Q: The target is an anti-anti-sigma factor from Lentisphaerota, and the binder is an antibody Fv with a heavy chain (HC) and a light chain (LC). Residues are numbered straight along each chain, not in an antibody scheme.
Target sequence: MLLNISITSTGNEIRVKVAEQINFSNAAAFDQELLSVYGDTSKNIILDFTELDYISSAGLRSLIMCSKELAVNNKKLRCVLKKSSKIKNIFYLAGLYSVLNIEEI
Starting HC and LC: VH: EVQLVESGGDLVKPGGSLKLSCAASRFKVSGRVMSWVRQTPDKRLEWVATIYFDPDDKYYPDSVKGRFTISRDNAKNTLYLQMSSLRSEDTAMYYCARGIVKSFLYWGQGTSVTVSS VL: DVVMTQTPLSLPVSLGDQASISCRSSQSLVASNGNTWLHWYLQKPGQSPKVLMYKVTNRASGVSDRFSGSGSGTDFTLKISRVEAEDLGVYFCSQSLGNLITFGAGTKLELK

Folding the sequences together gives this model.
């Protein structure tokens, strides 16, 4: 399954939108895409997961690594979910609500 | 699999101009850091241009600044290097590269530019 | 410009040897955010360069754990714990401080 990802830059923000799934077959690609953003910009980064239905443990590890890198500069990784999102339980059980700046819409 | 395919390399005389192209597949050049790096005949690597996330966010070394322009066409998913006022020291294999952590993750196979009278 | 000096320029080895390649920069590569912008590439014969290590110690995806990077400030080292035939080629260090990039001259890892 190919990674369904788009990256857009507007003003002081870079929006990384992922749809469908981050699973075992594309988690490495997601890691590289995310690193290519947070490794190369000082802009604010927003993960738009409003159309994301699943994220694997490898995908969660990529979020944690990104969060750790941003924390070096006193920043939190922002993440947008729908209130109805299926991945909220995954985030909650993985402890990501304490690590990420999560917005529910 | 990600591929970068350069084209447009040629033999040109000093003072001439040339436009290189780099077609990307399996990723969009929009929203990605893209670069040109050249390898001179003595096998040294020289970075020549980078375009970041914004269209005006471009960087060049002094050796090419004012003579080379990096650009991209998002609709064609293609990166360009416009070269002008070419010199013999610009003779090199020119690689298109996708950036990561201010390093070069994916490289094309290169297109050869020779500047000779 | 930040000058990158690699030593040695040629490193003859036997398979199974440890190898160590040095890279020195003319100024500190530590940015204000604490990142150290030093990278390593390997160019195998007849191929384009490929990223090997980024930010001193981080291996790129698919790179063997036989490779390790170390150093700080201006002095950096790439080590190969057991050289294999697939490791032969030219190793380049680079710096990317301040969005300007320069490379070392390369170190050719070759069989004795």
How does the starting design sit?

A: Everything here, poses and rankings alike, comes from computation; nothing has been tested at the bench. In the modelled pose, HC does most of the work. In CDR-H3, R98 forms a salt bridge with target E33 and a hydrogen bond with S36, I100 rests on Q32, L35 and S36, and Y106 hydrogen-bonds to Q32. In CDR-H1, R32 also pairs with E33 and lies against I7, while V33 meets D40. In CDR-H2, F53 covers I14, D40 and T41, and D54 reaches S9 and K43. LC adds Y54 against L35 and K55 paired with E69. This design is the first incumbent.

Q: The first candidate combines HC G to I at position 31 with LC N to S at position 33. What do those residues do beforehand?

A: Both are marginal. G31, in CDR-H1, grazes target I7, and N33, in CDR-L1, brushes V72 and N73. The candidate takes a large predicted loss, so the incumbent stays. The model places neither new residue with confidence, so there are no reliable new contacts to read. One possibility is that a bulky isoleucine is hard to fit where glycine sat, but the pair cannot be separated.

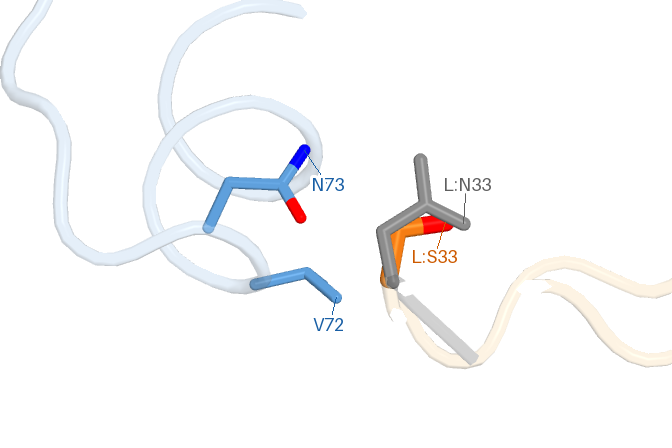
LC N to S at position 33, with the old side chain gray, the new one orange and target V72 and N73 blue; the variant is laid onto the earlier design's pose. These views use one predicted model apiece and draw its polar contacts as dashes; the text goes by what most predictions agree on, which may be fewer bonds.

Q: Next, HC Y to H at position 52 and HC Y to N at position 106?

A: Y52, in CDR-H2, only skims target D40; Y106, in CDR-H3, holds its hydrogen bond to Q32. Together the substitutions bring a predicted loss, and the incumbent is kept. Neither H52 nor N106 keeps a lasting contact. F53 gains V37, but D54 loses both S9 and K43, and R98 loses S36. The lost polar contacts probably outweigh the added hydrophobic one.

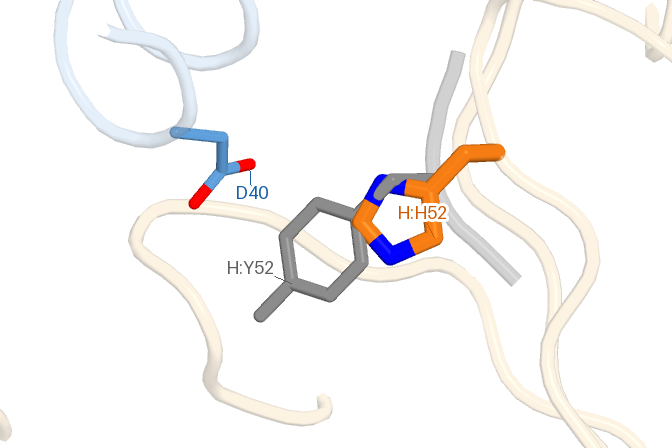
HC Y to H at position 52, shown with target D40.

Q: Suppose position 52 goes from Y to R instead, together with HC G to R at position 99?

A: Y52 and G99 both sit lightly near target D40, and G99 also grazes S36. This candidate earns a predicted gain and becomes the incumbent, carrying R52 and R99 forward. R52 hydrogen-bonds to the backbone of D40, and R99 forms a salt bridge with its acidic side chain. F53 also reaches V37, although V33 loses D40 and LC Y54 loses L35. Placing positive charge beside an aspartate is the likely reason, with the credit shared between the two arginines.

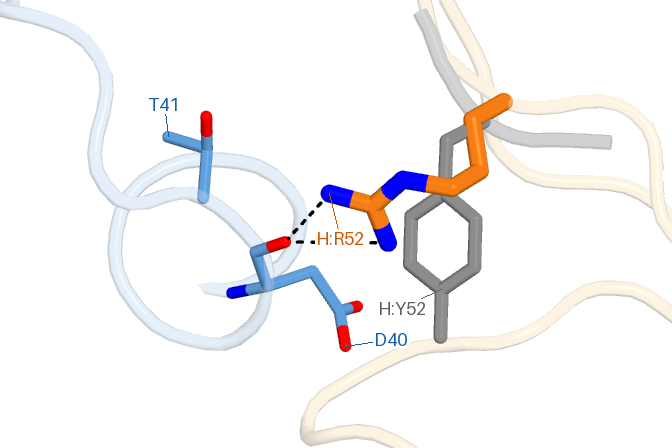
HC Y to R at position 52, with target D40 and T41.

Q: What about the arginines facing E33: HC R to Y at position 32 and HC R to K at position 98?

A: Both pair with target E33; R32 also lies on I7, and R98 hydrogen-bonds to S36. Changing them together gives a large predicted loss, so both arginines stay. The model cannot settle Y32 or K98 into a trustworthy position. Tyrosine gives up the positive charge, which may matter beside a glutamate. Lysine keeps it, so the pair does not show how much the 98 substitution costs by itself.

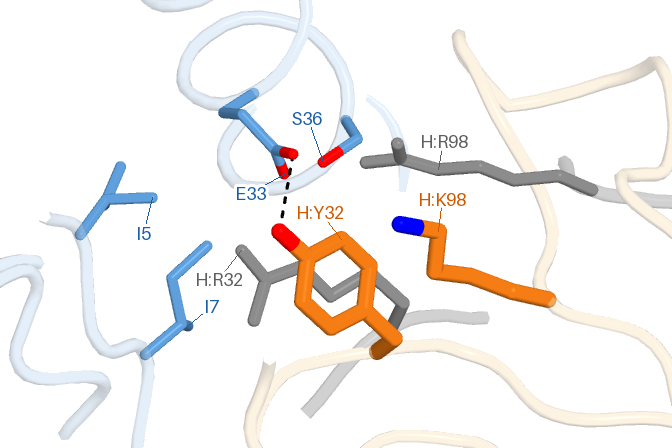
HC R to Y at position 32 and R to K at position 98, with target I5, I7, E33 and S36.

Q: Does HC S to Y at position 30 help, if HC Y to N at position 106 comes with it?

A: S30, in CDR-H1, just reaches target I7, whereas Y106 both hydrogen-bonds to Q32 and lies against it. The result is a predicted loss, and the incumbent holds. Y30 does find a new surface at T8, but N106 makes no lasting contact. The smaller, non-aromatic asparagine probably cannot replace what tyrosine does at Q32, though Y30 may contribute to the loss.

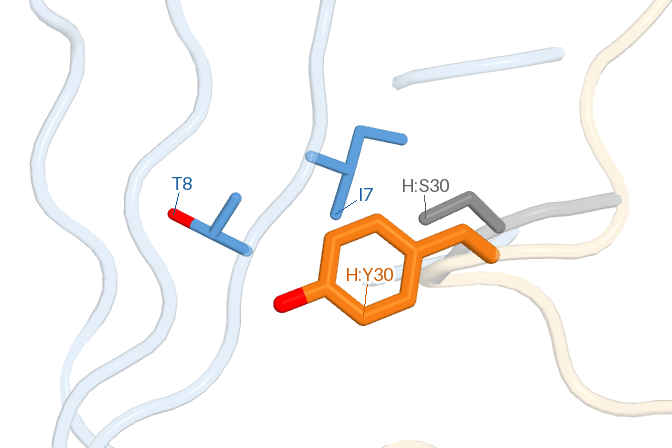
HC S to Y at position 30, with target I7 and T8.

Q: Now a single substitution, HC V to A at position 101?

A: V101 is in CDR-H3, with its side chain against target L35. Trimming it brings a predicted gain, and A101 joins R52 and R99 in the new incumbent. A101 still rests on L35, so the listed contacts do not explain the improvement. A smaller side chain may relieve some crowding, but that is only a guess. Because nothing else changes, the gain does belong to this substitution.

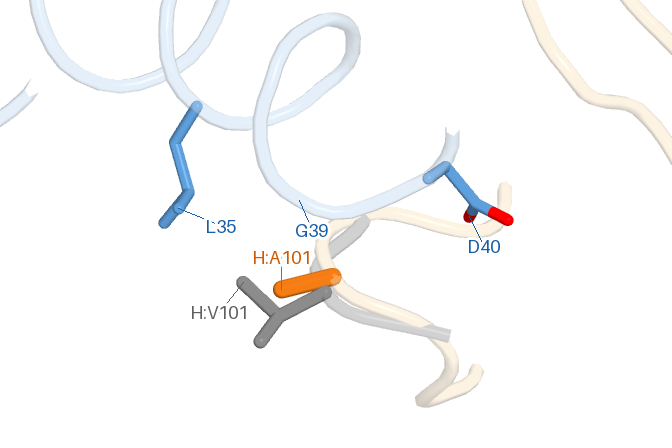
HC V to A at position 101, with target L35, G39 and D40.

Q: HC S to D at position 30 along with HC G to I at position 31?

A: In the incumbent, both residues only graze target I7. The candidate suffers a large predicted loss and is dropped. I31 gains plenty of surface, covering I7, T8 and S9, while D30 touches nothing consistently. A101 picks up a backbone hydrogen bond to D40, but R52 loses its salt bridge there. That lost charge pairing may be part of the cost; extra hydrophobic contact at 31 does not make up for it.

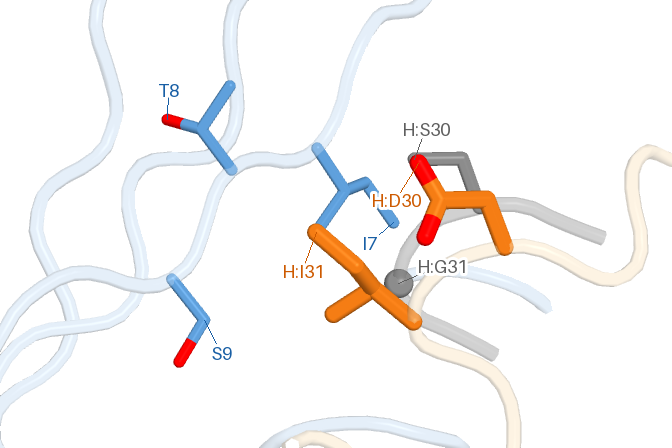
HC G to I at position 31 and S to D at position 30, with target I7, T8 and S9.

Q: Could lysine stand in for arginine? The candidate has HC R to K at position 52 and HC Y to R at position 106.

A: R52 both hydrogen-bonds to the backbone of target D40 and forms a salt bridge with it; Y106 hydrogen-bonds to Q32. The prediction is a large loss, so R52 and Y106 remain. K52 actually keeps both contacts with D40. R106, however, loses Q32, I100 comes away from L35 and S36, and R98 loses S36. A new contact from K102 to G39 and a backbone hydrogen bond from A101 to S36 do not compensate. The damage seems to lie in CDR-H3 more than at position 52, though the two were changed together.

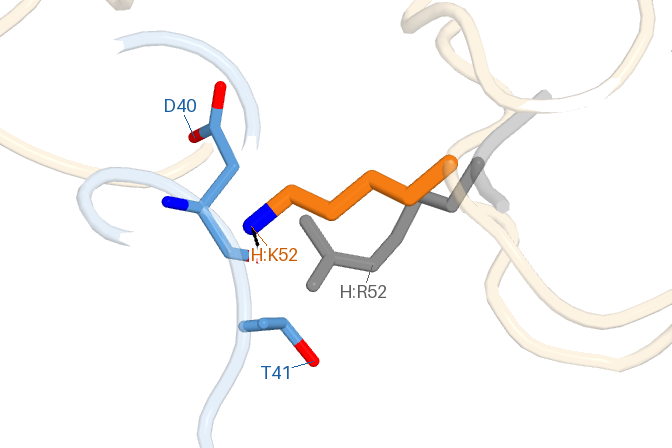
HC R to K at position 52, with target D40 and T41.

Q: Reversing a charge should be telling: HC R to E at position 99, with HC L to N at position 105?

A: R99 forms a salt bridge with target D40, and L105, also in CDR-H3, lightly touches Q32. The candidate shows no predicted change, so the incumbent is retained. E99 puts a negative charge near the negative D40, and N105 touches Q32 as lightly as before. R52, R98 and Y106 also lose hydrogen bonds, while A101 gains G39. On simple charge grounds a loss would be expected, and the contacts do not explain why none appears. The salt bridge from R99 may therefore matter less than it looks.

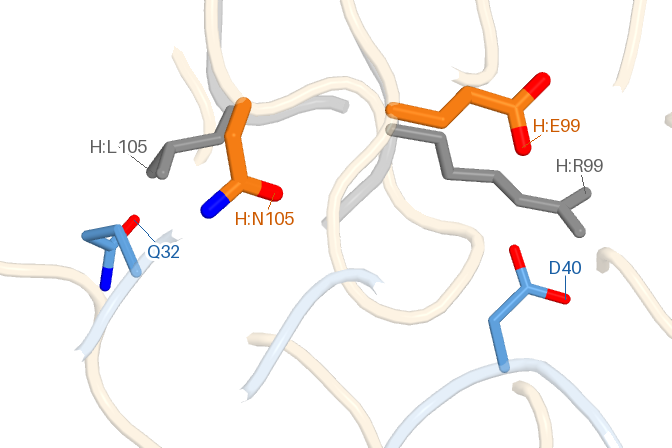
HC R to E at position 99 and L to N at position 105, with target Q32 and D40.

Q: What if HC R to L at position 98 is paired with LC N to W at position 35?

A: R98 holds target E33 and S36; N35, in CDR-L1, comes only lightly near E69. This is a large predicted loss, and neither substitution is kept. W35 spreads over L35 and Y38, and LC Y54 moves onto Q32. But L98 makes no stable contact, I100 loses L35, and Y106 loses its hydrogen bond to Q32. Leucine cannot form a salt bridge with E33, which is a likely part of the cost, although W35 may add to it.

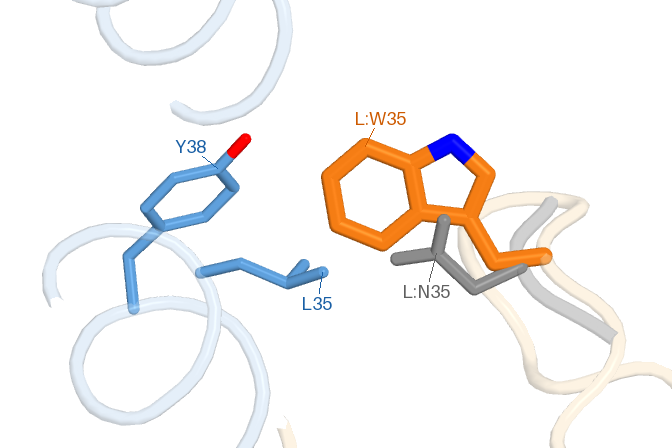
LC N to W at position 35, with target L35 and Y38; the old binder is laid onto the new pose.

Q: Two quieter places: HC V to A at position 33 and LC W to Y at position 37?

A: V33, in CDR-H1, is now only at the edge of target D40, and W37, a framework residue, just reaches G39. Even so, the candidate takes a large predicted loss, and the incumbent stays. A33 and Y37 keep the same faint contacts as their predecessors. The contacts offer no explanation, and the pair leaves open which substitution matters.

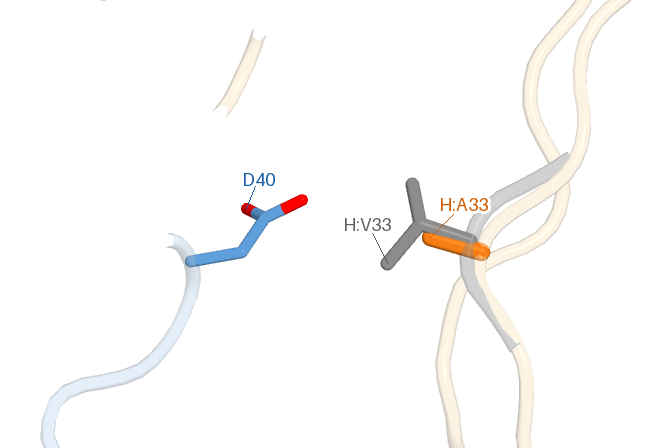
HC V to A at position 33, with target D40.

Q: HC I to S at position 100, with LC W to S at position 37?

A: I100 rests on target L35 and S36, while W37 again only skims G39. The pair brings a predicted loss and is not adopted. S100 keeps S36 but gives up L35, S37 has no lasting contact, and Y106 loses its hydrogen bond to Q32. A small polar serine is probably a poor partner for the hydrophobic L35, though the light-chain substitution could share the blame.

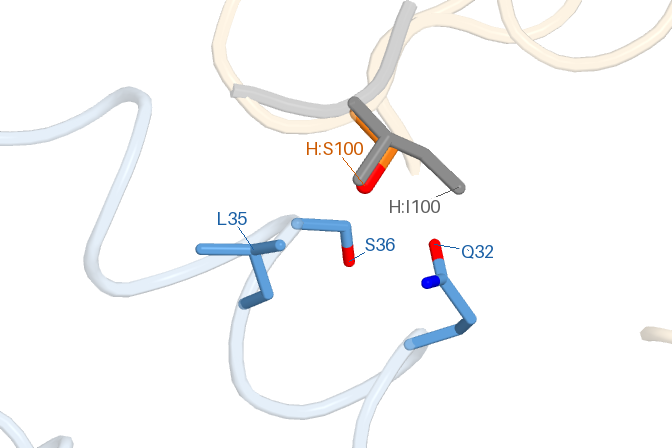
HC I to S at position 100, with target Q32, L35 and S36.

Q: Then try going larger: HC I to W at position 100, with LC N to G at position 33?

A: I100 still covers target L35 and S36, and N33 lightly meets E69. The outcome is a large predicted loss, so isoleucine and asparagine remain. W100 lies on Q32 and L35 but leaves S36, G33 only brushes N73, and R52 loses its salt bridge with D40. Tryptophan may be too bulky for this spot, but its effect is not separated from that of G33.

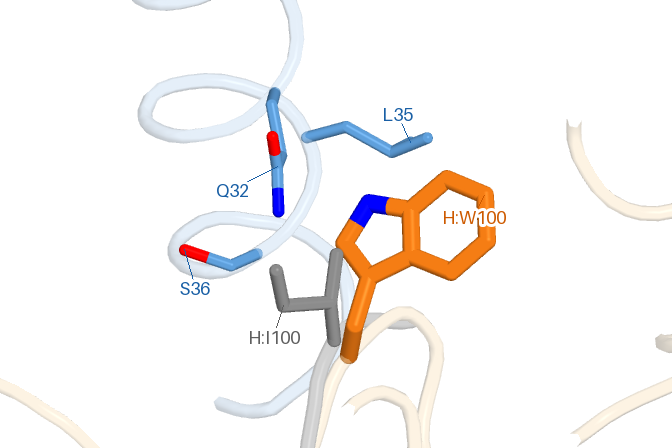
HC I to W at position 100, with target Q32, L35 and S36.

Q: HC S to M at position 30, on its own?

A: S30 has only a slight contact with target I7. The ranking stays level, with no predicted gain or loss, and the incumbent keeps serine. M30 touches I7 and T8 just as lightly. A longer hydrophobic side chain that finds so little surface has little to offer, which fits the flat result.

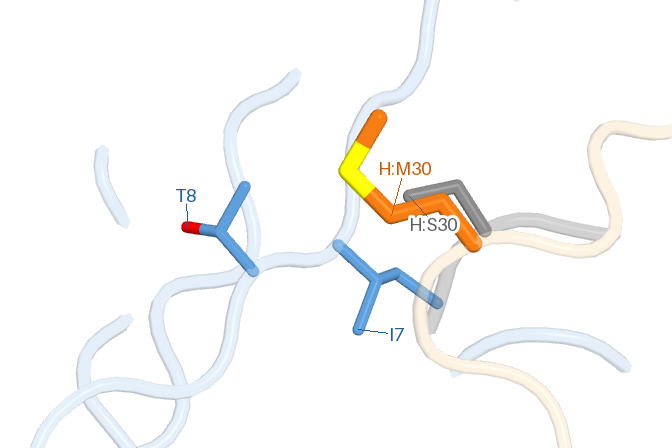
HC S to M at position 30, with target I7 and T8.

Q: Back in CDR-H3, HC S to A at position 103 and HC L to F at position 105?

A: S103 has no stable target contact, and L105 only grazes target Q32. The candidate shows a predicted gain and becomes the incumbent, adding A103 and F105 to R52, R99 and A101. Neither new residue improves its own contacts: A103 still touches nothing, and F105 is as light on Q32 as leucine was. The visible difference is LC Y54 settling against L35. The aromatic ring at 105 might help support the loop, but the contacts do not establish that, and the credit is shared.

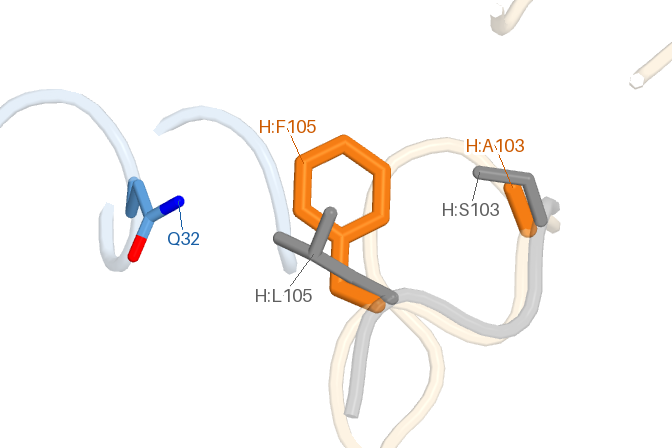
HC L to F at position 105 and S to A at position 103, with target Q32.

Q: HC F to Q at position 53, with LC Y to V at position 54?

A: F53 covers target I14, V37, D40 and T41, and LC Y54 lies on L35. Replacing both brings a predicted loss, and the incumbent stands. Q53 keeps I14 and hydrogen-bonds to the backbone of D40, but V54 has no lasting contact and HC D54 loses S9. Less aromatic surface on the target is the probable cause, with the two positions left unseparated.

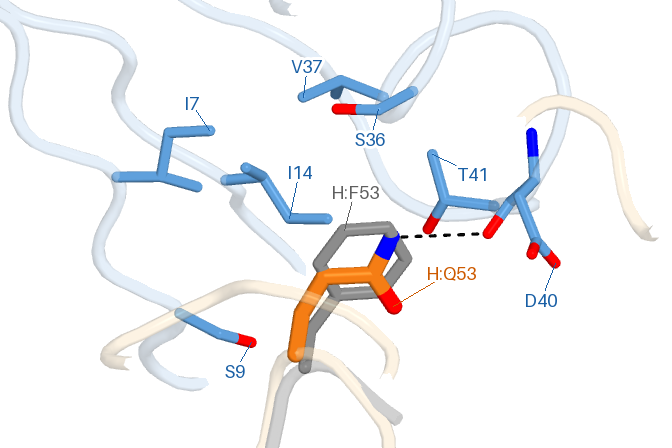
HC F to Q at position 53, with target I7, S9, I14, S36, V37, D40 and T41.

Q: And HC G to S at position 31, alone?

A: G31 does no more than graze target I7. There is no predicted change, so glycine stays. S31 hydrogen-bonds to the backbone of I7 and lies against it, yet the ranking does not move. The added contacts may be offset by some cost that the pose does not reveal.

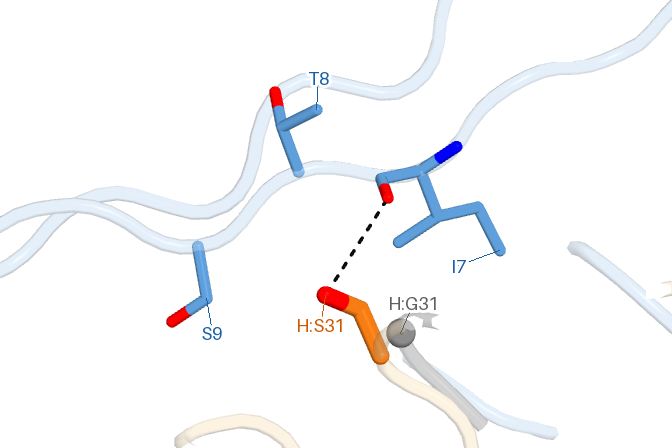
HC G to S at position 31, with target I7, T8 and S9.

Q: Which design finishes on top, and how does it compare with the start?

A: It is the incumbent carrying five HC substitutions: Y to R at 52, G to R at 99, V to A at 101, S to A at 103 and L to F at 105. LC is unchanged. Against the start it shows a large predicted gain, with a confidently modelled interface.
Final HC and LC: VH: EVQLVESGGDLVKPGGSLKLSCAASRFKVSGRVMSWVRQTPDKRLEWVATIRFDPDDKYYPDSVKGRFTISRDNAKNTLYLQMSSLRSEDTAMYYCARRIAKAFFYWGQGTSVTVSS VL: DVVMTQTPLSLPVSLGDQASISCRSSQSLVASNGNTWLHWYLQKPGQSPKVLMYKVTNRASGVSDRFSGSGSGTDFTLKISRVEAEDLGVYFCSQSLGNLITFGAGTKLELK

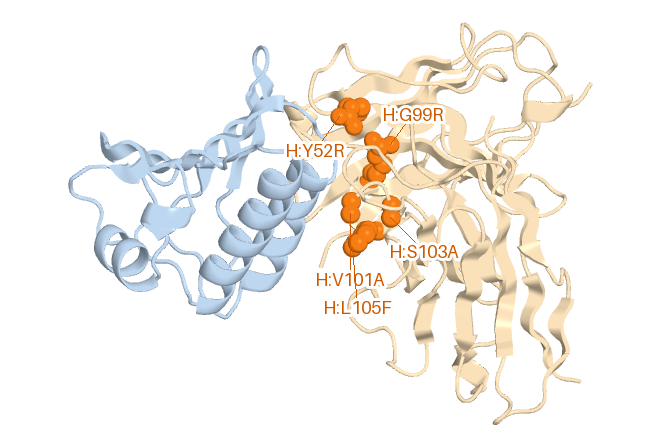
The whole final complex, with the target pale blue, the binder pale orange and the side chains that differ from the start as orange spheres.

Q: So what does this target want from a binder?

A: The predictions favor a heavy chain that matches charge to charge and keeps a snug hydrophobic center. Near target E33, they favor arginine at HC 32 and 98; every candidate that alters either one falls far, though always with a second substitution. Near D40, arginine at 52 is the favored choice. Arginine at 99 arrives in the same gain, but glutamate there, paired with another substitution, costs nothing, so that preference is weaker.

Around L35, a mid-sized hydrophobic residue suits HC 100: both serine and tryptophan accompany losses. Alanine at 101 has the clearest support, because it was tested alone. Tyrosine at 106 looks worth keeping for Q32, since asparagine and arginine appear only in losing pairs. Aromatic residues at HC 53 and LC 54 also look useful, though they were tested only together. Phenylalanine at 105 comes with a gain shared with alanine at 103.

At the edge, HC 30 and 31 offer little: methionine at 30 and serine at 31 change nothing, while isoleucine at 31 appears only in large losses. The predictions advise against giving up the E33 pairings, resizing position 100, or assuming that a new contact means a better design. They also favor caution at HC 33 and LC 33, 35 and 37, where every substitution tried sits in a losing pair whose cause remains unresolved.